# A nanobody against a bacterial tautomerase-like protein

The target was a bacterial 4-oxalocrotonate tautomerase-like domain-containing protein, possibly just one domain of it. The site comprised helices and loops from both ends of the chain, with a mix of charged, polar and hydrophobic side chains. Binding was never measured; all structures and outcomes here came from computational prediction.

Target sequence: MPCLEISMPEVDRQTKEKLTDALTTVFAQTTKFGAEIFGIRFHEYKEGQSASGGNVWDGRSGRPYLHMLLYIPRINRETKQKLVARFTDAMIETVGKESWMPVIHICEHPYDNVGVEGKLLSDSYEACAKSKFYYDVGDEQA

Starting nanobody (VHH): EVQLVESGGGLVQAGGSLRLSCVASGITIADRGMAWYRQPPGNERDWVATIIRSGTYYADSVKGRFTVSRDNAKNTLYLQMNSLEPEDTATYYCWDGKHYIWGQGTLVTVSS

Here is the predicted structure of the unmutated complex.
């Protein structure tokens, strides 16, 4: 299942709800995958729980990162460009912390690297092709 | 055993409306996200709409024209399709995002 893990300073519940809606919308409309399979995990951090450039964050100064780690099946470069731009815009607009630095890493996975309900995606190729976890990795730049 | 049974498809003129139904058994749709997908003739299956507790989500091509809803008492998912276009011609499927079982679907044909 595609998943976005977000490491960020703490925000209130309402902000996380708005983020969830915005990021889920970006994912579903930018990719061929549906909103119902998209997961988000919030890994909030406080003072002392993040470091950058050799400095432990003091909770109030500097430019903490909004680190996003996207686990997703292989997608083409054009889709990656759109996702990076649109996820970044959604984060900035929703969080409203322009000094915070959005960063996204896209971690593509093959069918052999995802297990669902005790089976690899590659174990059931026909069923996976019908489930939207599978995509054609042809030689085109799709 | 989980079963999802779609119905309500048919032939309709462009500009017309249809309501699709998906009756679920073996799961409780209120506890999870539910979605509609469609497969146009000769093409891949595409996401159409999702309903979860916090709201609804739509593909750009159907936003403003289609509405997903559910009746938890009847364990039934609906797709209200308005202002239908020939490009909406497809077999429509419902799905719960967790099970790798698709039903037969329901065919919607939109004539110009």
């Amino acid at each position: 299942m595609p998943c976005l893990e977000i490491s960020m300073p703490e925000v209130d519940r309402q902000t996380k709800e708005k983020l969830t809606d915005a990021l889920t919308t970006v994912f579903a409309q930018t990719t061929k995958f549906g909103a119902e399979i998209f997961g988000i995990r919030f890994h909030e951090y406080k003072e002392g729980q993040s470091a950058s450039g050799g400095n432990v964050w003091d909770g109030r100064s500097g430019r903490p990162y909004l680190h996003m780690l996207l686990y997703i099946p292989r997608i083409n470069r054009e889709t990656k460009q759109k996702l990076v731009a649109r996820f970044t815009d959604a984060m900035i607009e929703t969080v409203g912390k322009e000094s915070w630095m959005p960063v996204i890493h896209i971690c593509e996975h093959p069918y052999d690297n995802v297990g669902v309900e005790g089976k690899l995606l590659s174990d059931s190729y026909e069923a996976c092709a019908k489930s939207k976890f599978y995509y054609d990795v042809g030689d085109e730049q799709a | 055993e989980v079963q999802l049974v779609e119905s309500g498809g048919g032939l309709v003129q462009a500009g017309g409306s249809l309501r699709l139904s998906c009756v679920a058994s073996g799961i409780t749709i209120a506890d999870r996200g539910m979605a509609w997908y469609r497969q146009p003739p000769g093409n891949e299956r595409d996401w159409v709409a999702t309903i979860i507790r916090s709201g609804t989500y739509y593909a750009d091509s159907v936003k403003g024209r289609f509405t997903v809803s559910r009746d938890n008492a009847k364990n039934t998912l609906y797709l209200q399709m308005n202002s239908l276009e020939p490009e909406d011609t497809a077999t429509y499927y419902c799905w719960d995002g967790k099970h790798y079982i698709w039903g037969q679907g329901t065919l919607v044909t939109v004539s110009s």

Residues are numbered sequentially along each chain, not by an antibody scheme. Each step introduced mutations into the template, the best design up to then, and was compared with it.

At the start, binder Ala35, Tyr37 and Thr50 surrounded target Glu36, while binder Trp47 lay against target Ala28, Gly34 and Ala35. Binder Tyr57 reached target Asp21, and binder Tyr58 and Asp60 hydrogen-bonded to target Gln29. Binder Trp95 touched target Ile37, and binder Glu44 formed a salt bridge with target Lys32.

## The CDRs along target Asp21 to Ile37

Step 1, p.Arg32His/p.Lys98Arg, scored below the template. Binder Arg32 in CDR1 had made no lasting contact, and Lys98 in CDR3 had only grazed target Met1 and Glu117. The variant could not be placed confidently on the target, which these marginal contacts did not explain.

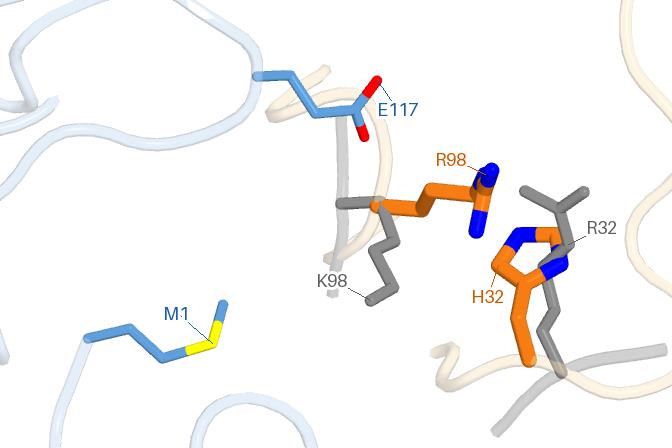
The p.Lys98Arg and p.Arg32His mutations with target Met1 and Glu117; old side chains are gray, new ones orange and target residues blue. Here and below, any dashes link polar atoms that lie close in one sampled model; the text follows the consensus of the predictions, so the two can differ.

In step 2, p.Tyr57Trp/p.Lys98Leu/p.Tyr100Phe had a negative predicted effect. Binder Tyr57 in CDR2 had hydrogen-bonded to target Asp21 and rested against Asp21, Thr24 and Ala35. Tryptophan is bulkier and lacks the hydroxyl, which may be why no reliable binding mode emerged. The two CDR3 residues had been peripheral, with binder Tyr100 just brushing target Val116 and Leu121.

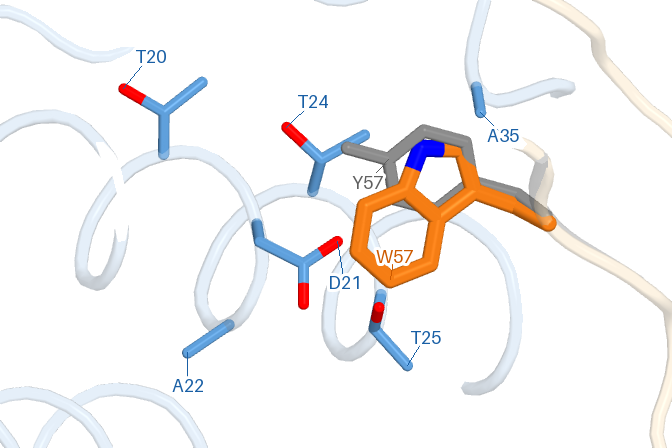
The p.Tyr57Trp mutation, overlaid on the template's pose, with target Asp21, Thr24 and Ala35.

Step 3 introduced p.Tyr57Glu/p.Gly97Ala/p.Lys98Leu and scored below the template. Glutamate removed the ring and could have put a negative charge beside target Asp21, a plausible reason for the uncertain placement. Binder Gly97 in CDR3 had only skimmed target Met1, Glu36 and Ile37.

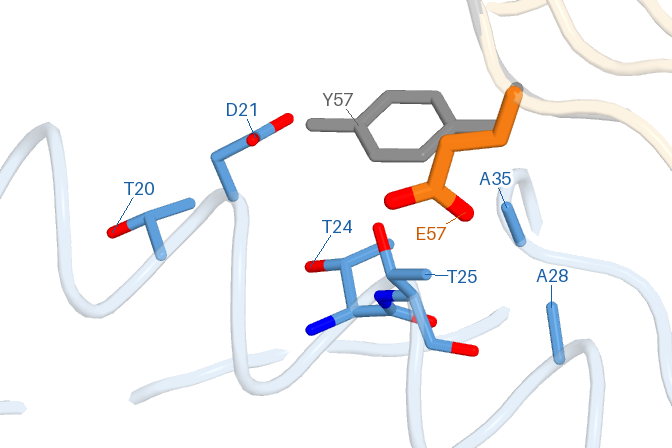
The p.Tyr57Glu mutation, overlaid on the template's pose, with target Asp21, Thr24 and Ala28.

With p.Thr28Asn/p.Gly97Arg/p.Tyr100Met, step 4 scored level with the template. Binder Arg97 reached farther than glycine, lying against target Met1, Glu36 and Ile37 and hydrogen-bonding to the Glu36 backbone. Binder Met100 touched target Leu121 and Ser124, while binder position 28 in CDR1 remained outside the interface. Binder Trp95 and Trp102 gained hydrogen bonds to target Glu36 and the target Ala127 backbone, respectively. The extra contacts brought no net advantage, and the template stayed.

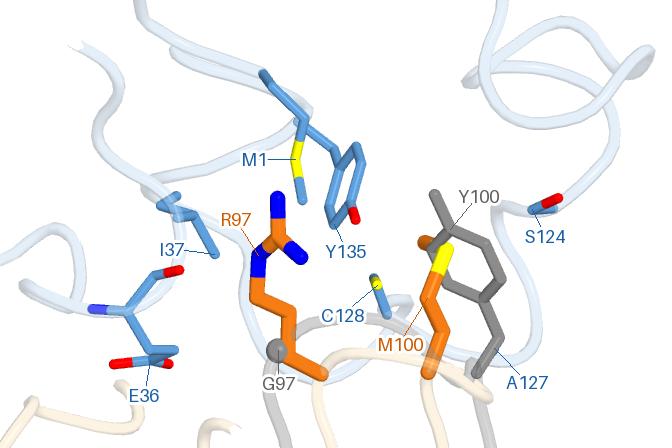
The p.Tyr100Met and p.Gly97Arg mutations with target Met1, Glu36, Ile37 and Ser124.

The predicted effect of step 5, p.Ala35Pro/p.Tyr57His, was negative, and the complex was left unresolved. Binder Ala35 in CDR1 had sat against target Glu36; proline there could distort the strand. Histidine's shorter reach might also have failed to reproduce the bond from tyrosine to target Asp21.

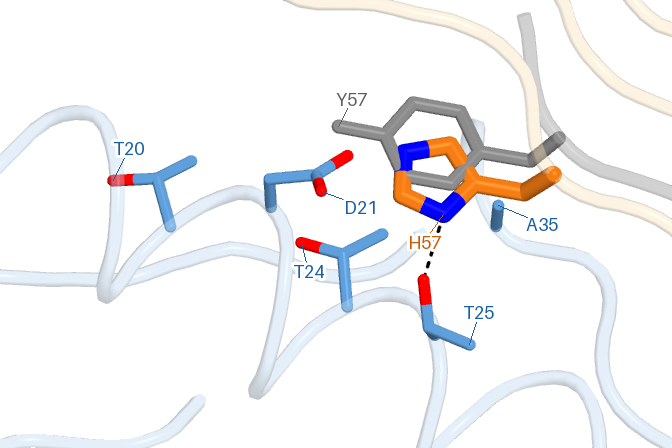
The p.Tyr57His mutation with target Asp21, Thr24 and Ala35.

Step 6, p.Thr50Arg/p.Tyr57Arg/p.Tyr100Asn, scored below the template. Binder Thr50 in CDR2 had fitted against target Ala35 and Glu36, hydrogen-bonding to the latter. Arginines at 50 and 57 matched the nearby acids in charge, yet no dependable complex was modelled. Their long side chains may have suited the surface poorly.

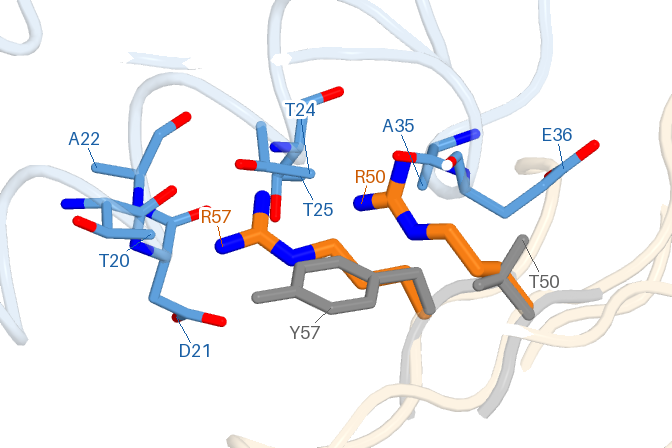
The p.Tyr57Arg and p.Thr50Arg mutations, overlaid on the template's pose, with target Asp21, Ala35 and Glu36.

For p.Tyr57Lys/p.Gly97Ser in step 7, the predicted effect was negative. Lysine could in principle pair with target Asp21, but it offered no flat ring to cover target Thr24 and Ala35. The serine replaced a glycine that had hardly touched the target. The variant's position was uncertain, so neither new residue could be assigned contacts.

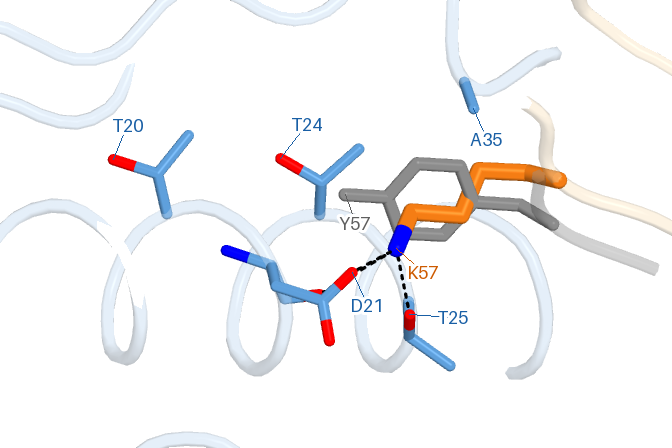
The p.Tyr57Lys mutation with target Asp21, Thr24 and Ala35.

Step 8 combined p.Thr50Ser/p.Tyr57Trp and scored below the template, without a convincing pose. Serine kept threonine's hydroxyl but lost the methyl group that could help it pack. Every variant lacking binder Tyr57 had now fallen behind, suggesting that its ring and hydroxyl were needed together, although it was never mutated alone.

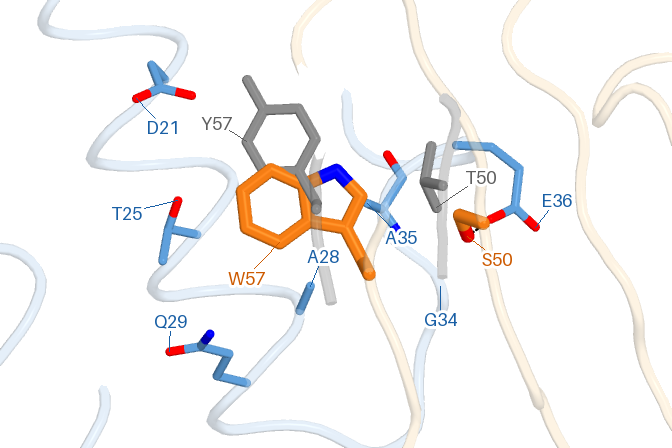
The p.Tyr57Trp and p.Thr50Ser mutations with target Asp21, Ala35 and Glu36.

## Target Glu36 and the interface rim

Step 9, p.Arg32His/p.Gly97Asn, scored above the template and replaced it. Where glycine had made only glancing contact, binder Asn97 lay against target Glu36 and hydrogen-bonded to its backbone, a role that suits a short amide. Binder Trp95 gained a hydrogen bond to the same glutamate, and binder Arg45 settled against target Lys130 despite their like charges. Binder His32 made no lasting contact, so Asn97 seemed the likelier contributor, though the two were not separated.

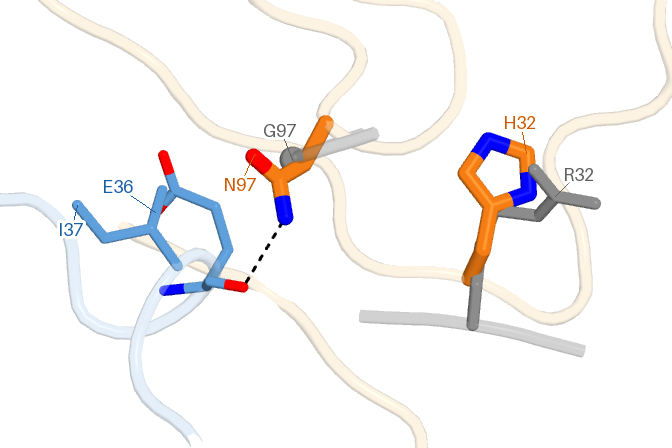
The p.Gly97Asn and p.Arg32His mutations with target Glu36 and Ile37.

In step 10, the predicted effect of p.Gly55Lys/p.Tyr100Met was positive, and both mutations were carried forward. Binder Gly55 in CDR2 had been clear of the target, whereas Lys55 just reached target Asp21, possibly adding electrostatic attraction. Binder Tyr100 had by then been resting on target Met1, but Met100 had no steady partner. That ring contact was apparently dispensable.

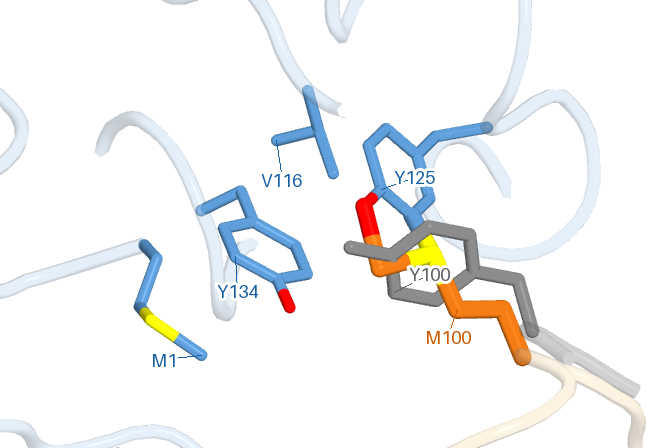
The p.Tyr100Met mutation with target Met1, Val116 and Tyr125.

Step 11, p.Met34Leu/p.Ile52Ser, had a neutral predicted effect and was not kept. Binder position 34 in CDR1 stayed out of contact. In CDR2, the smaller Ser52 gave up isoleucine's faint touch on target Ala35 and Glu36 at no evident cost.

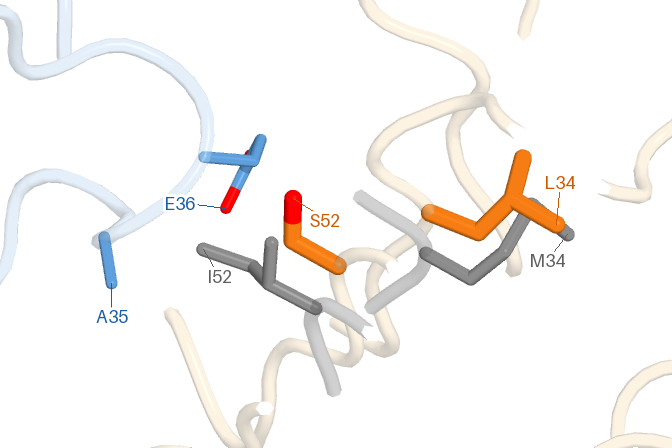
The p.Ile52Ser and p.Met34Leu mutations with target Ala35 and Glu36.

The variant in step 12, p.Ala35Tyr/p.Tyr58Gln, scored far below the template and could not be placed with confidence. Binder Tyr58 in CDR2 had bonded to target Gln29 through its backbone, which glutamine could in principle also do. Suspicion therefore fell more on binder position 35, where a large ring replaced a methyl group pressed against target Glu36.

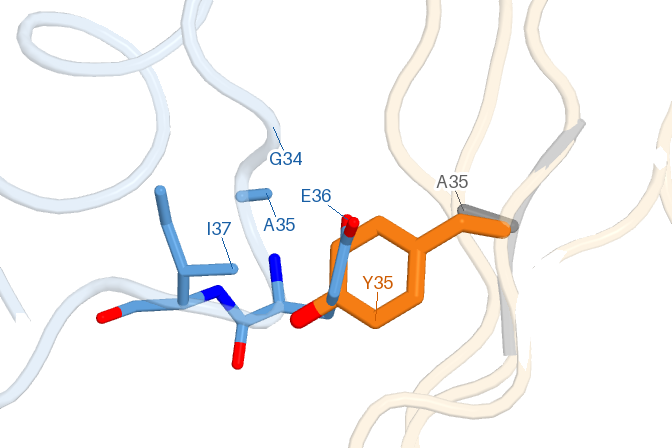
The p.Ala35Tyr mutation, overlaid on the template's pose, with target Gly34, Ala35, Glu36 and Ile37.

Step 13 brought p.Trp95Pro/p.Asn97Tyr and scored about even with the template, which was retained. The nanobody shifted on the target. Binder Pro95 lost tryptophan's contacts with target Glu36 and Phe133, and Tyr97 bonded to target Glu117 instead of the Glu36 backbone. Binder Asp60 no longer packed against target Gln29. In apparent compensation, binder Lys98 formed a salt bridge with target Glu117 and binder His99 hydrogen-bonded to target Glu36.

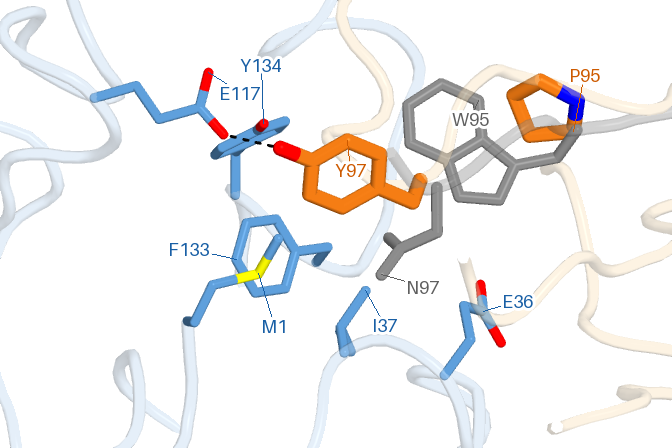
The p.Asn97Tyr and p.Trp95Pro mutations with target Glu36, Ile37, Glu117 and Phe133.

In step 14, p.Ile52Leu/p.Met100Arg made no clear difference to the prediction. Binder Leu52 sat more firmly against target Glu36 than isoleucine had, and the longer Arg100 brushed target Met1, Val116 and Leu121. These small additions at the rim did not displace the template.

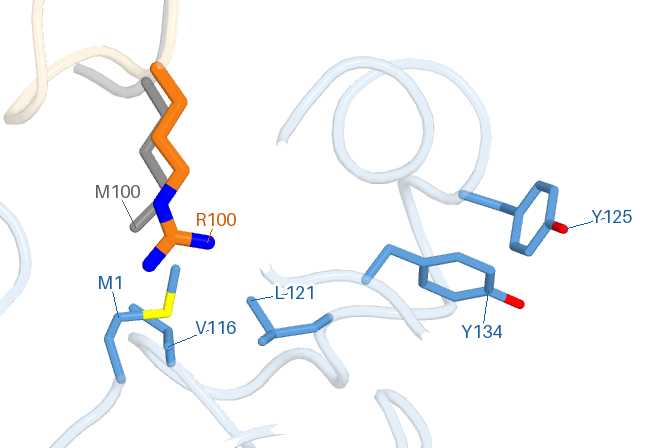
The p.Met100Arg mutation with target Met1, Val116 and Leu121.

## CDR2 and CDR3 around target Ala35 and Glu36

The predicted effect of step 15, p.Lys55Tyr/p.Asn97Ser/p.Met100Tyr, was strongly negative, with no trustworthy pose. It removed the positive charge near target Asp21, shortened the residue that had bonded to the target Glu36 backbone and touched Ile37, and restored the binder's original Tyr100. The loss may have come from undoing several features of steps 9 and 10 at once.

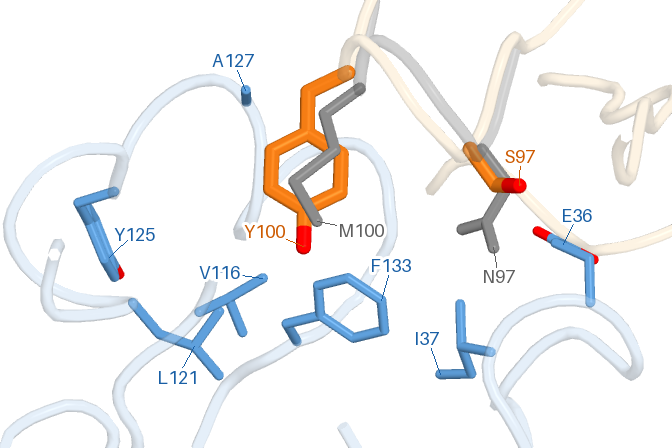
The p.Met100Tyr and p.Asn97Ser mutations with target Glu36, Ile37, Val116 and Leu121.

Step 16, p.Ala30Ser/p.Ile52Thr, scored on a par with the template and was set aside. Binder position 30 in CDR1 had no steady contact before or after. Like serine earlier, Thr52 lost the slight contact with target Ala35 and Glu36, again suggesting that it mattered little.

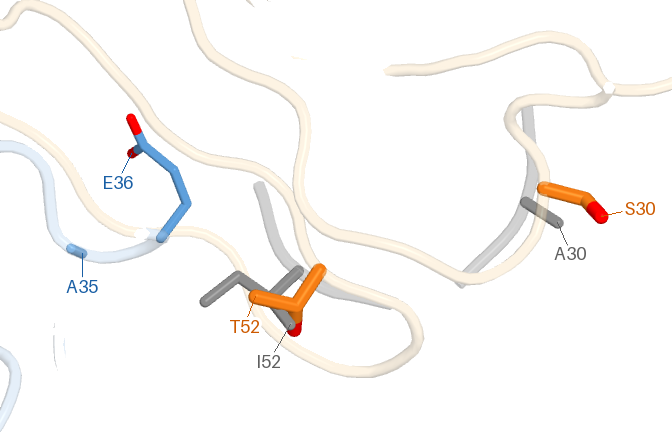
The p.Ile52Thr and p.Ala30Ser mutations with target Ala35 and Glu36.

With p.Ile52Ser/p.Arg53Gly/p.His99Ala, step 17 scored above the template and took its place. None of the smaller residues held a contact with the target, and neither had binder Arg53 in CDR2 or His99 in CDR3. Binder Thr50, however, gained a hydrogen bond to the target Ala35 backbone, perhaps because the trimmed CDR2 could settle differently. Ser52 had brought no gain in step 11, so the other mutations or the combination probably mattered.

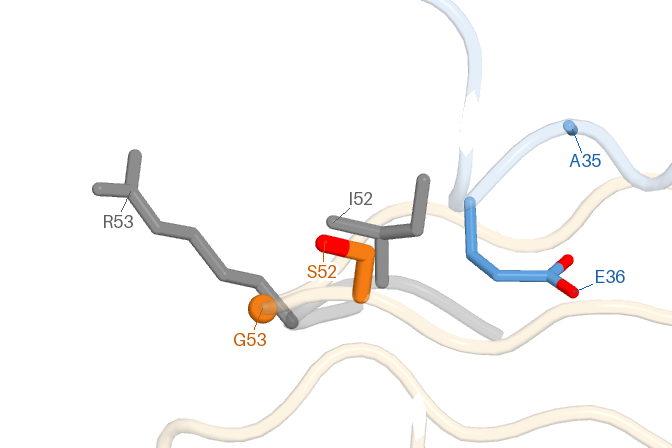
The p.Ile52Ser and p.Arg53Gly mutations with target Ala35 and Glu36.

Step 18, p.Tyr58Trp/p.Asn97His, had a neutral predicted effect, leaving the template unchanged. Binder Trp58 preserved the backbone bond to target Gln29. Binder His97 packed against target Met1, Glu36 and Ile37 but lacked asparagine's bond to the Glu36 backbone, and binder Thr50 lost its bond to the target Ala35 backbone. The broader packing may have offset those losses.

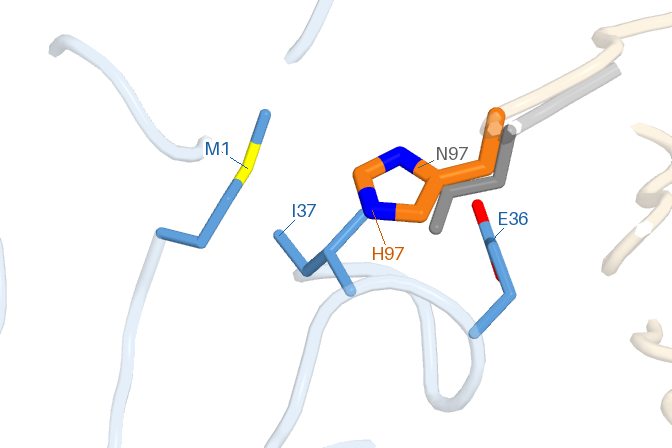
The p.Asn97His mutation with target Met1, Glu36 and Ile37.

## The whole interface

The best design came from step 17 and carried p.Arg32His/p.Ile52Ser/p.Arg53Gly/p.Gly55Lys/p.Gly97Asn/p.His99Ala/p.Tyr100Met. It scored far above the starting nanobody, although its interface was modelled with only moderate confidence.

Final sequence: EVQLVESGGGLVQAGGSLRLSCVASGITIADHGMAWYRQPPGNERDWVATISGSKTYYADSVKGRFTVSRDNAKNTLYLQMNSLEPEDTATYYCWDNKAMIWGQGTLVTVSS

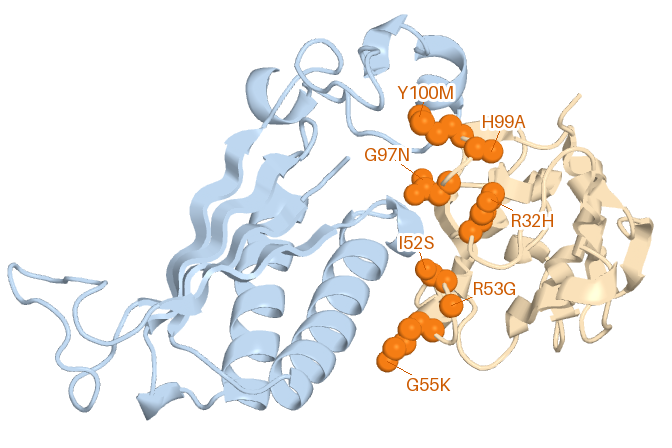
The final complex, with the target pale blue, the binder pale orange and side chains that differ from the start as orange spheres.

The predictions favored a close fit around target Glu36: binder Tyr37 and Thr50 as hydroxyl donors, a small Ala35, and Trp95 and Asn97 from CDR3. Asparagine at 97 reached the target backbone, though arginine, histidine and tyrosine were tolerated in particular combinations, as was proline at 95. At target Asp21, the favored pair was binder Tyr57, providing a ring and a hydrogen bond, and Lys55, which formed a salt bridge in the final model.

Binder Trp47 covered target Ala28, Gln29, Phe33 and Gly34, while binder Asp60 and the backbone of position 58 held target Gln29. On the far side, binder Arg45, Asp46 and Trp102 engaged target Ala127 and Lys130 to Ser131 and Lys132. These framework contacts were never tested by mutation.

Small residues suited binder positions 52, 53 and 99 as a group, and extra contacts from 52 or 100 brought no predicted gain. The predictions argued against replacing binder Tyr57 or Thr50, placing proline or a bulky ring at 35, and possibly against serine at 97 or changes to Lys98, though each of these was tested only alongside other mutations.